A phenylalanine on a β-strand, flanked by isoleucines and ringed by lysines, marked the site addressed on bacterial 6,7-dimethyl-8-ribityllumazine synthase, an enzyme of riboflavin biosynthesis. The binder was a helical miniprotein of 64 residues. All structures and mutational effects came from computational assessment of the interface, not from experiment.

Target sequence: MNNVLIVHTSWYENYISQMIKVSSKILNNDFKFSIAKAPGAIELAALAKNKLSKNDFVGVIFMGIIIRGETSHYDLVTQETFRSIGSLAENYCDIAIINNVLCVENEKQLIERLEKNTKNNTNALINLIDEKSD

Starting binder: SIDDEIEHMLSLARKPRAEAEAKGPLTDEDRQDISNFIEQALSNALDLGGSPEIIAETRALLAQ

This is the structural model for those sequences.
């Protein structure tokens, strides 16, 4: 049972597709994965909960991009996104849940962090799956 | 729907091939990564009950 769920936002599609490329290359060695697309960051956790109610997954990774200068109500969106993902992670404590929603000041920060953060978080997901399977 | 989920994966697989027409040829590693991704989409289509049409589209994309 090595199925992983990727749940991502619809904003910044070229950068999101790059995140998916980075993560899927790493996951493809040992995991099957499914991909779900949410309208925005606030909808990520609820969509994941819906998918978790219908299929078995050992892990979930969230992917999103929130840029302060381009996002109305940046603080509210980031706070609710992280709150709802954290709540999901506590409620589904047997599943490895990793947050790769990048909250940045501008596109330059996004470009600088995207690949490294996504690699690190995908590896963290794999490590957490292993830790919870013991 | 299952077909919509698979079509989404296929659209993601098409992006790097489309970009290569403008940015230069894909490496052998890139081609293999794309093939592996499309194989995941095919496996999902078969396991989750995708239509014959989406399965055929996925196989055709894999053969490219």
């Amino acid at each position: 049972m090595n199925n992983v769920l990727i749940v991502h936002t619809s904003w910044y599609e070229n950068y999101i597709s790059q995140m998916i490329k980075v993560s899927s290359k790493i996951l493809n060695n040992d995991f099957k994965f499914s991909i779900a697309k949410a309208p925005g960051a606030i909808e990520l956790a609820a969509l994941a909960k819906n998918k978790l109610s219908k299929n078995d997954f050992v892990g979930v990774i969230f992917m999103g991009i929130i840029i302060r200068g381009e996002t109305s109500h940046y603080d509210l969106v980031t706070q609710e996104t992280f709150r709802s993902i954290g709540s999901l992670a506590e409620n589904y404590c047997d599943i490895a849940i990793i947050n790769n929603v990048l909250c940045v000041e501008n596109e330059k920060q996004l470009i600088e962090r995207l690949e490294k953060n996504t690699k690190n978080n995908t590896n963290a997901l794999i490590n957490l799956i292993d830790e919870k399977s013991d | 729907s299952i077909d919509d989920e698979i079509e989404h994966m296929l659209s993601l697989a098409r992006k790097p091939r489309a970009e290569a027409e403008a940015k230069g040829p894909l490496t052998d590693e890139d081609r293999q990564d794309i093939s592996n991704f499309i194989e995941q989409a095919l496996s999902n289509a078969l396991d989750l009950g995708g239509s014959p049409e989406i399965i055929a589209e996925t196989r055709a994309l894999l053969a490219q």

In the starting model, binder Met9, Leu12 and Phe37 covered a hydrophobic patch formed by that phenylalanine, target Phe33, with Ile20 and Ile35. Around it, acidic binder residues paired with the target's lysines. Each step mutated the best design so far, termed the parent.

The first step changed binder Glu29 to Arg, Asp30 to Val and Asp33 to Glu, and gave a far poorer predicted binder. In the parent, Glu29 and Asp33 formed salt bridges with target Lys25, and Asp30 with target Lys21; the variant could not be placed reliably. Losing negative charge beside these lysines was a plausible cause, though no mutation could be singled out.

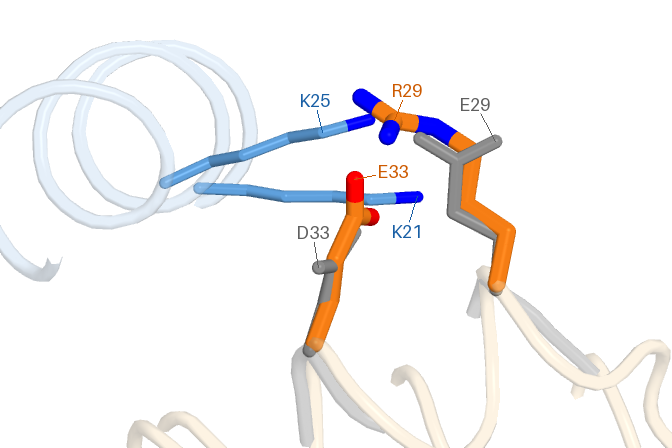
Binder Asp33 to Glu and Glu29 to Arg, overlaid on the parent's pose near target Lys21 and Lys25, with old side chains gray, new ones orange and target residues blue. Only one of the repeated predictions is pictured each time, with dashes for its possible hydrogen bonds; only those that persist from model to model count as bonds in the text.

Mutating binder His8 to Asn was predicted to be severely damaging. The histidine had hydrogen-bonded to the target's own His8 and rested against target Lys37, whereas no dependable binding mode emerged with asparagine. An amide can also form hydrogen bonds, so the ring's reach and packing surface may have been what was missed.

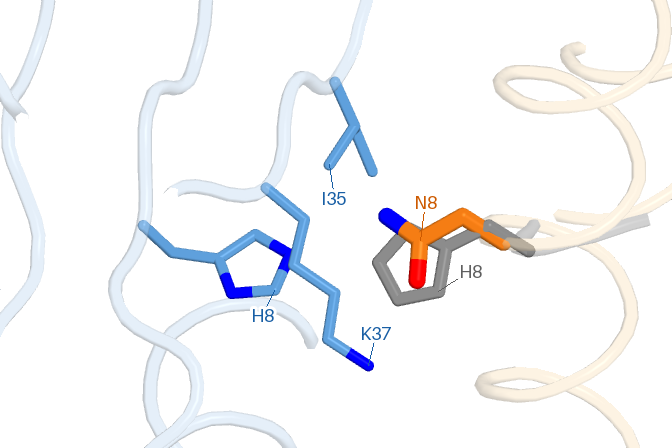
Binder His8 to Asn, with target His8, Ile35 and Lys37.

Binder Glu5 to Trp, His8 to Asp and Gln40 to Leu together made a much poorer predicted binder, with no trustworthy pose. Besides losing the ring at position 8, it lacked the acid that had paired with target Lys51. Nor could leucine reproduce the hydrogen bonds from Gln40 to target Asn28 and the backbone of target Phe31 and Phe33.

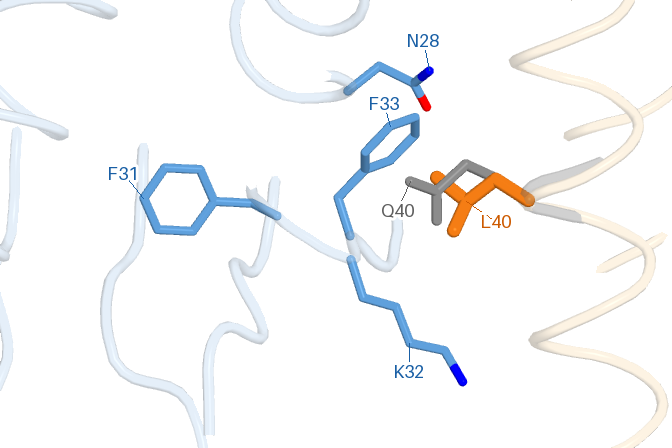
Binder Gln40 to Leu, overlaid on the parent's pose, with target Asn28, Phe31, Lys32 and Phe33.

The next step, binder His8 to Phe, Asp33 to Met and Asn44 to His, was predicted to be highly damaging. The original residues had made polar contacts with target His8, Lys25 and the Phe33 backbone, respectively, while the placement of their replacements was uncertain. Phenylalanine kept a ring without its hydrogen-bonding atoms and methionine removed a charge, but their separate effects were unresolved.

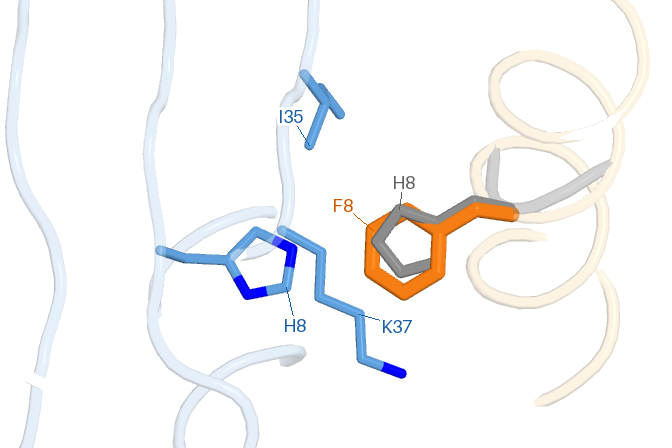
Binder His8 to Phe, overlaid on the parent's pose, with target His8, Ile35 and Lys37.

On its own, binder Asp33 to Glu yielded a poorer predicted binder. Glutamate still lay against target Lys25 and kept the salt bridge, and binder Gln40 gained packing against target Lys32. The contacts therefore did not explain the decline, although a longer, more flexible acid may be costlier to hold in place.

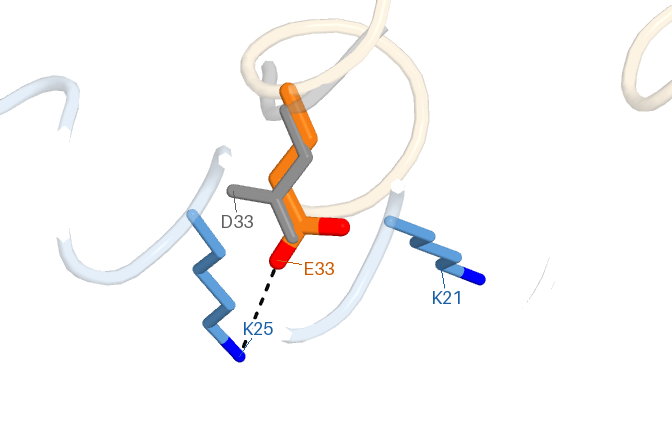
Binder Asp33 to Glu, with target Lys21 and Lys25.

Combining binder Glu5 to Ser, Asp33 to Glu and Gln40 to Arg was predicted to be very damaging, and left the complex ill defined. Serine could not replace the salt bridge to target Lys51. Arginine put a long cation where glutamine had bonded to the target's backbone, and may have been repelled by nearby target Lys32.

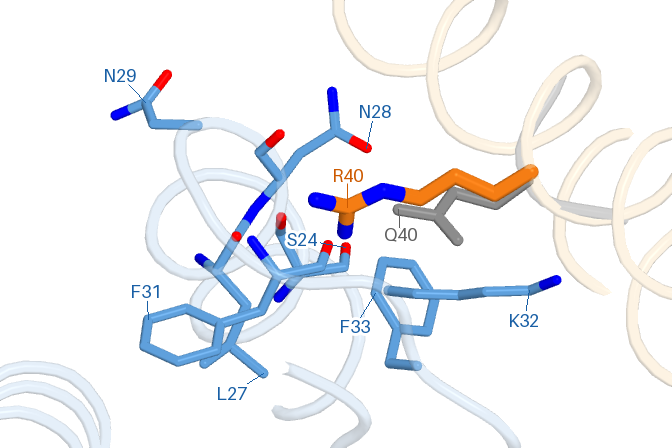
Binder Gln40 to Arg, overlaid on the parent's pose, with target Ser24, Leu27, Asn28, Asn29, Phe31, Lys32 and Phe33.

Binder Asp33 to Gln produced a far poorer predicted binder. The salt bridge to target Lys25 was no longer possible, and no convincing pose was found. Because the similarly sized glutamate had done less harm, the negative charge appeared to matter more here than the exact length.

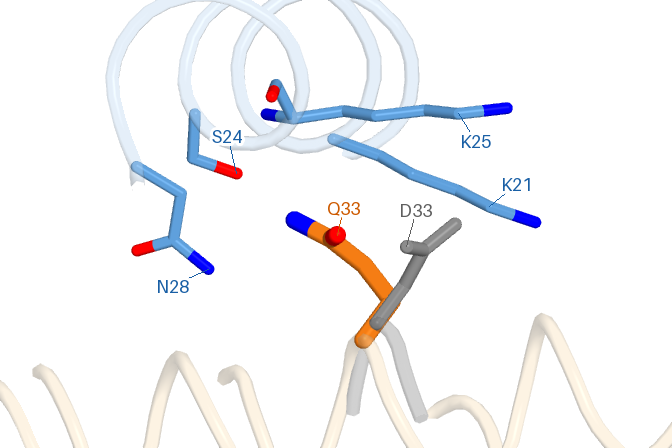
Binder Asp33 to Gln, with target Lys21, Ser24, Lys25 and Asn28.

Changing binder Ser43 to Val was predicted to be strongly damaging. Serine had hydrogen-bonded to target Lys32, whereas the valine variant had no reliable position on the target. A branched hydrocarbon probably suited the lysine's charged tip less well than a small hydroxyl did.

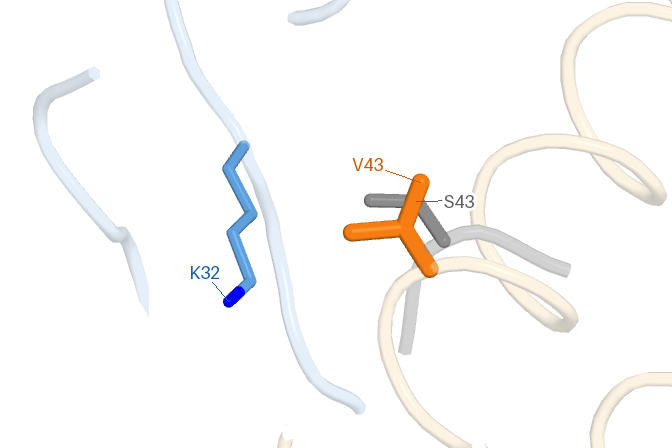
Binder Ser43 to Val, with target Lys32.

Binder His8 to Tyr, Met9 to Glu and Pro16 to Phe together gave a better predicted binder, which replaced the starting design as parent. Tyr8 kept the hydrogen bond to target His8 and the contact with Lys37, and added packing against target His8 and Ile35. Phe16 lay against target Ser17 and Lys21, where proline had made no lasting contact, and binder Gln40 picked up contact with target Lys32. Glu9, however, only grazed target Ser34 and Ile35, giving up methionine's packing on Phe33 and Ile35. The added aromatic surface may have outweighed that loss, but the credit belonged to the set.

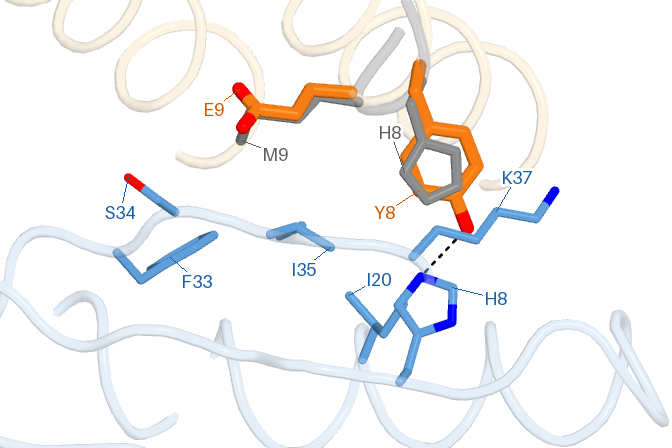
Binder His8 to Tyr and Met9 to Glu, with target His8, Ile20, Phe33, Ser34, Ile35 and Lys37.

On this parent, Phe16 to Gln, Asn36 to Ala and Gln40 to Glu were jointly predicted to be severely damaging. No credible pose remained once the ring against target Ser17 and Lys21 and the amide against target Asn28 were gone. Glutamate's side chain also cannot donate hydrogen bonds as glutamine's does, which may have counted against it beside the target's backbone.

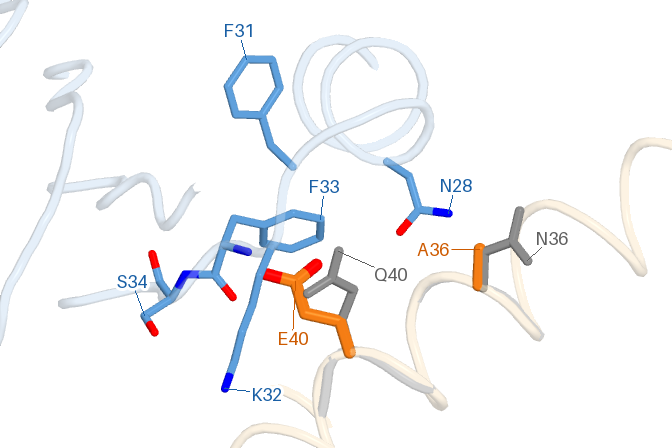
Binder Gln40 to Glu and Asn36 to Ala, overlaid on the parent's pose, with target Asn28, Phe31, Lys32, Phe33 and Ser34.

Mutating binder Gln40 to Asn was predicted to be advantageous, and the mutation was carried forward. Asn40 retained the hydrogen bond to the target's Phe33 backbone and the packing against Lys32 and Phe33, but gave up the bonds to Asn28 and the Phe31 backbone. Elsewhere, binder Asn44 gained a hydrogen bond to target Lys32, while binder Phe37 lost touch with target Ile35. The shorter amide perhaps let the second helix sit more comfortably along the strand.

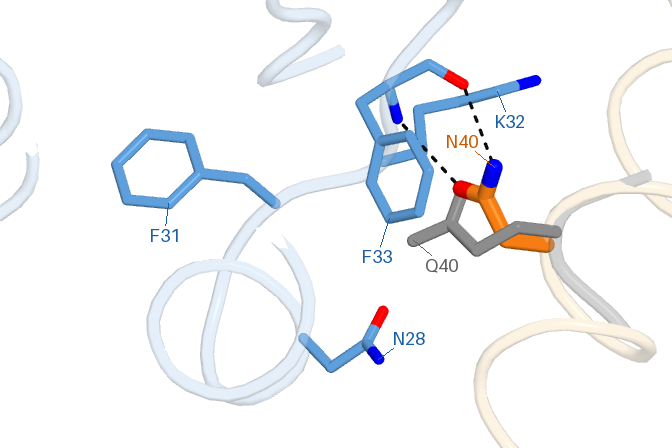
Binder Gln40 to Asn, with target Asn28, Phe31, Lys32 and Phe33.

With binder Glu19 to Lys, Asp33 to Glu and Ser43 to Gln, the design became a much poorer predicted binder of uncertain placement. Glu19 had hydrogen-bonded to target Gln18 and paired with target Lys21, so reversing its charge probably introduced repulsion. The other mutations lengthened the partners of target Lys25 and Lys32, at positions already found to be sensitive.

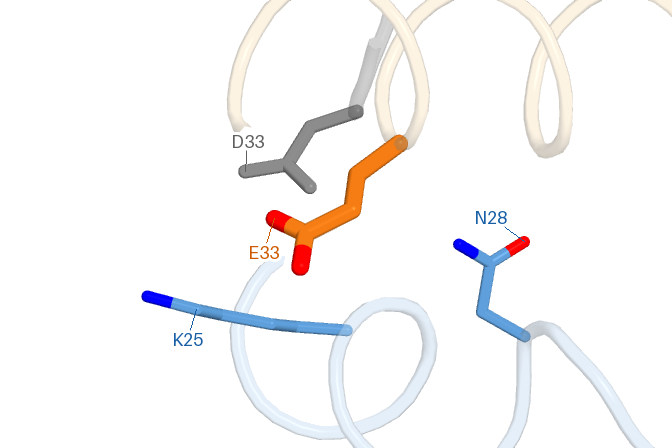
Binder Asp33 to Glu, with target Lys25 and Asn28.

A step comprising binder Phe16 to Tyr, Asp33 to Phe and Asn40 to Gln was predicted to be highly damaging. None of the new residues held a persistent target contact, and the links from binder Glu19 to target Lys21 and binder Asn44 to target Lys32 also disappeared. This agreed with the earlier single mutations, which had favored an acid at position 33 and the shorter amide at 40; the effect of Tyr16 could not be separated.

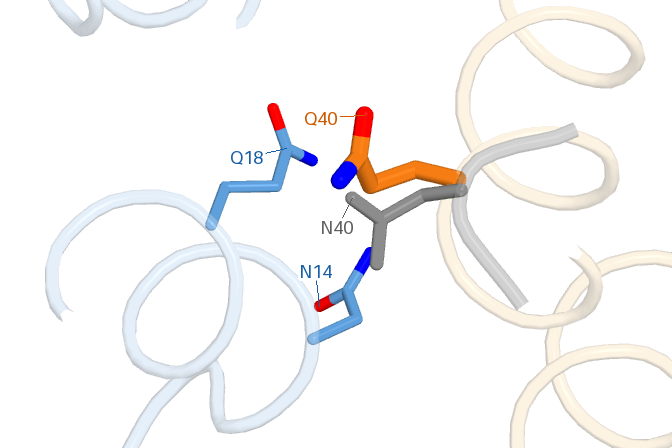
Binder Asn40 to Gln, with the parent overlaid on the variant's pose, and target Asn14 and Gln18.

Binder Phe37 to Gln resulted in a far poorer predicted binder. The ring had nestled against target Ile20, Ser24 and Phe33, and without it the model offered no firm binding mode. A polar amide was presumably a weak substitute on this largely nonpolar surface.

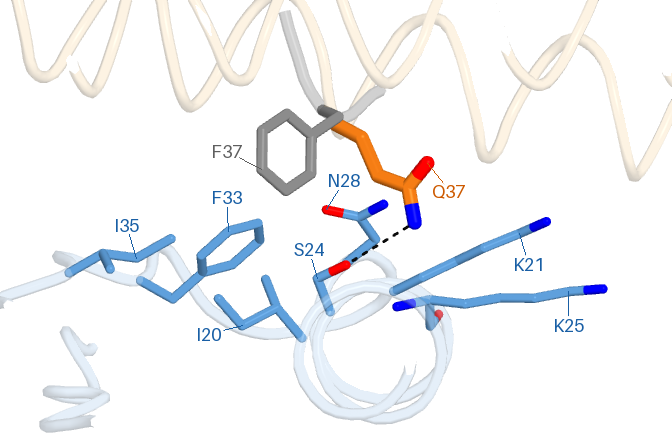
Binder Phe37 to Gln, with target Ile20, Lys21, Ser24, Lys25, Asn28, Phe33 and Ile35.

Introducing binder Glu9 to Gln, Phe37 to Glu and Asn44 to Asp was predicted to be very damaging, and the pose was again unresolved. Glu9 had only brushed the target's strand. Likelier causes were the charge brought to the hydrophobic patch and the loss of the amide bonded to target Lys32 and the Phe33 backbone.

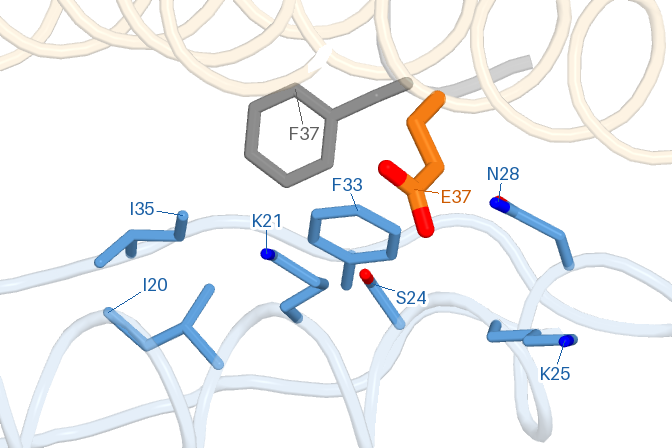
Binder Phe37 to Glu, overlaid on the parent's pose, with target Ile20, Lys21, Ser24, Lys25, Asn28, Phe33 and Ile35.

Binder Glu29 to Ala was predicted to be tolerated, with essentially no change, and the parent was retained. The salt bridge to target Lys25 was lost and alanine made no stable contact. Binder Asp33 served the same lysine, which may have made Glu29 redundant.

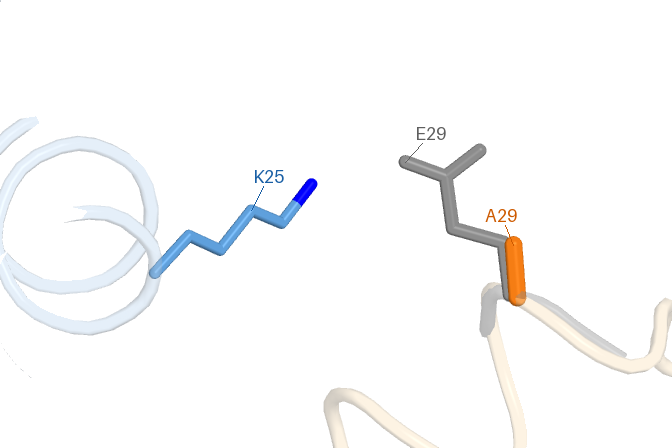
Binder Glu29 to Ala, with target Lys25.

The best design overall carried His8 to Tyr, Met9 to Glu, Pro16 to Phe and Gln40 to Asn. It was a far better predicted binder than the starting design, and its interface was modelled with confidence.

Final binder: SIDDEIEYELSLARKFRAEAEAKGPLTDEDRQDISNFIENALSNALDLGGSPEIIAETRALLAQ

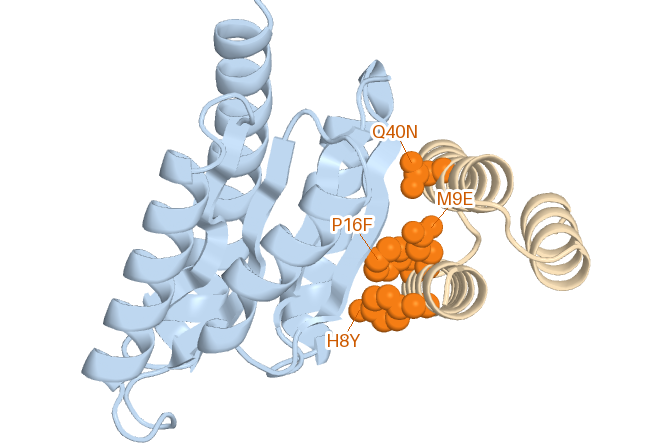
The final complex, with the target pale blue, the binder pale orange and the side chains that differ from the start as orange spheres.

Taken together, the predictions favored a hydrophobic centre, with binder Phe37 against target Ile20, Ser24 and Phe33 and binder Leu12 alongside. On the first helix they favored a hydrogen-bonding ring at position 8, facing target His8, and an aromatic residue at 16, although Tyr8 and Phe16 were only introduced together with Glu9. On the second helix they favored short polar side chains: Asp33 for target Lys25, Asn40 and Asn44 for the target's Phe33 backbone, and Ser43 for target Lys32. Binder Glu5, Glu19 and Asp47 met target Lys51, Lys21 and Lys32, respectively, but were never tested singly, whereas Glu29 was dispensable. The predictions argued against making binder position 37 polar, neutralizing or lengthening Asp33, exchanging the ring at 8 for a small polar residue, or putting valine at 43, and, less directly, against adding positive charge near the target's lysines.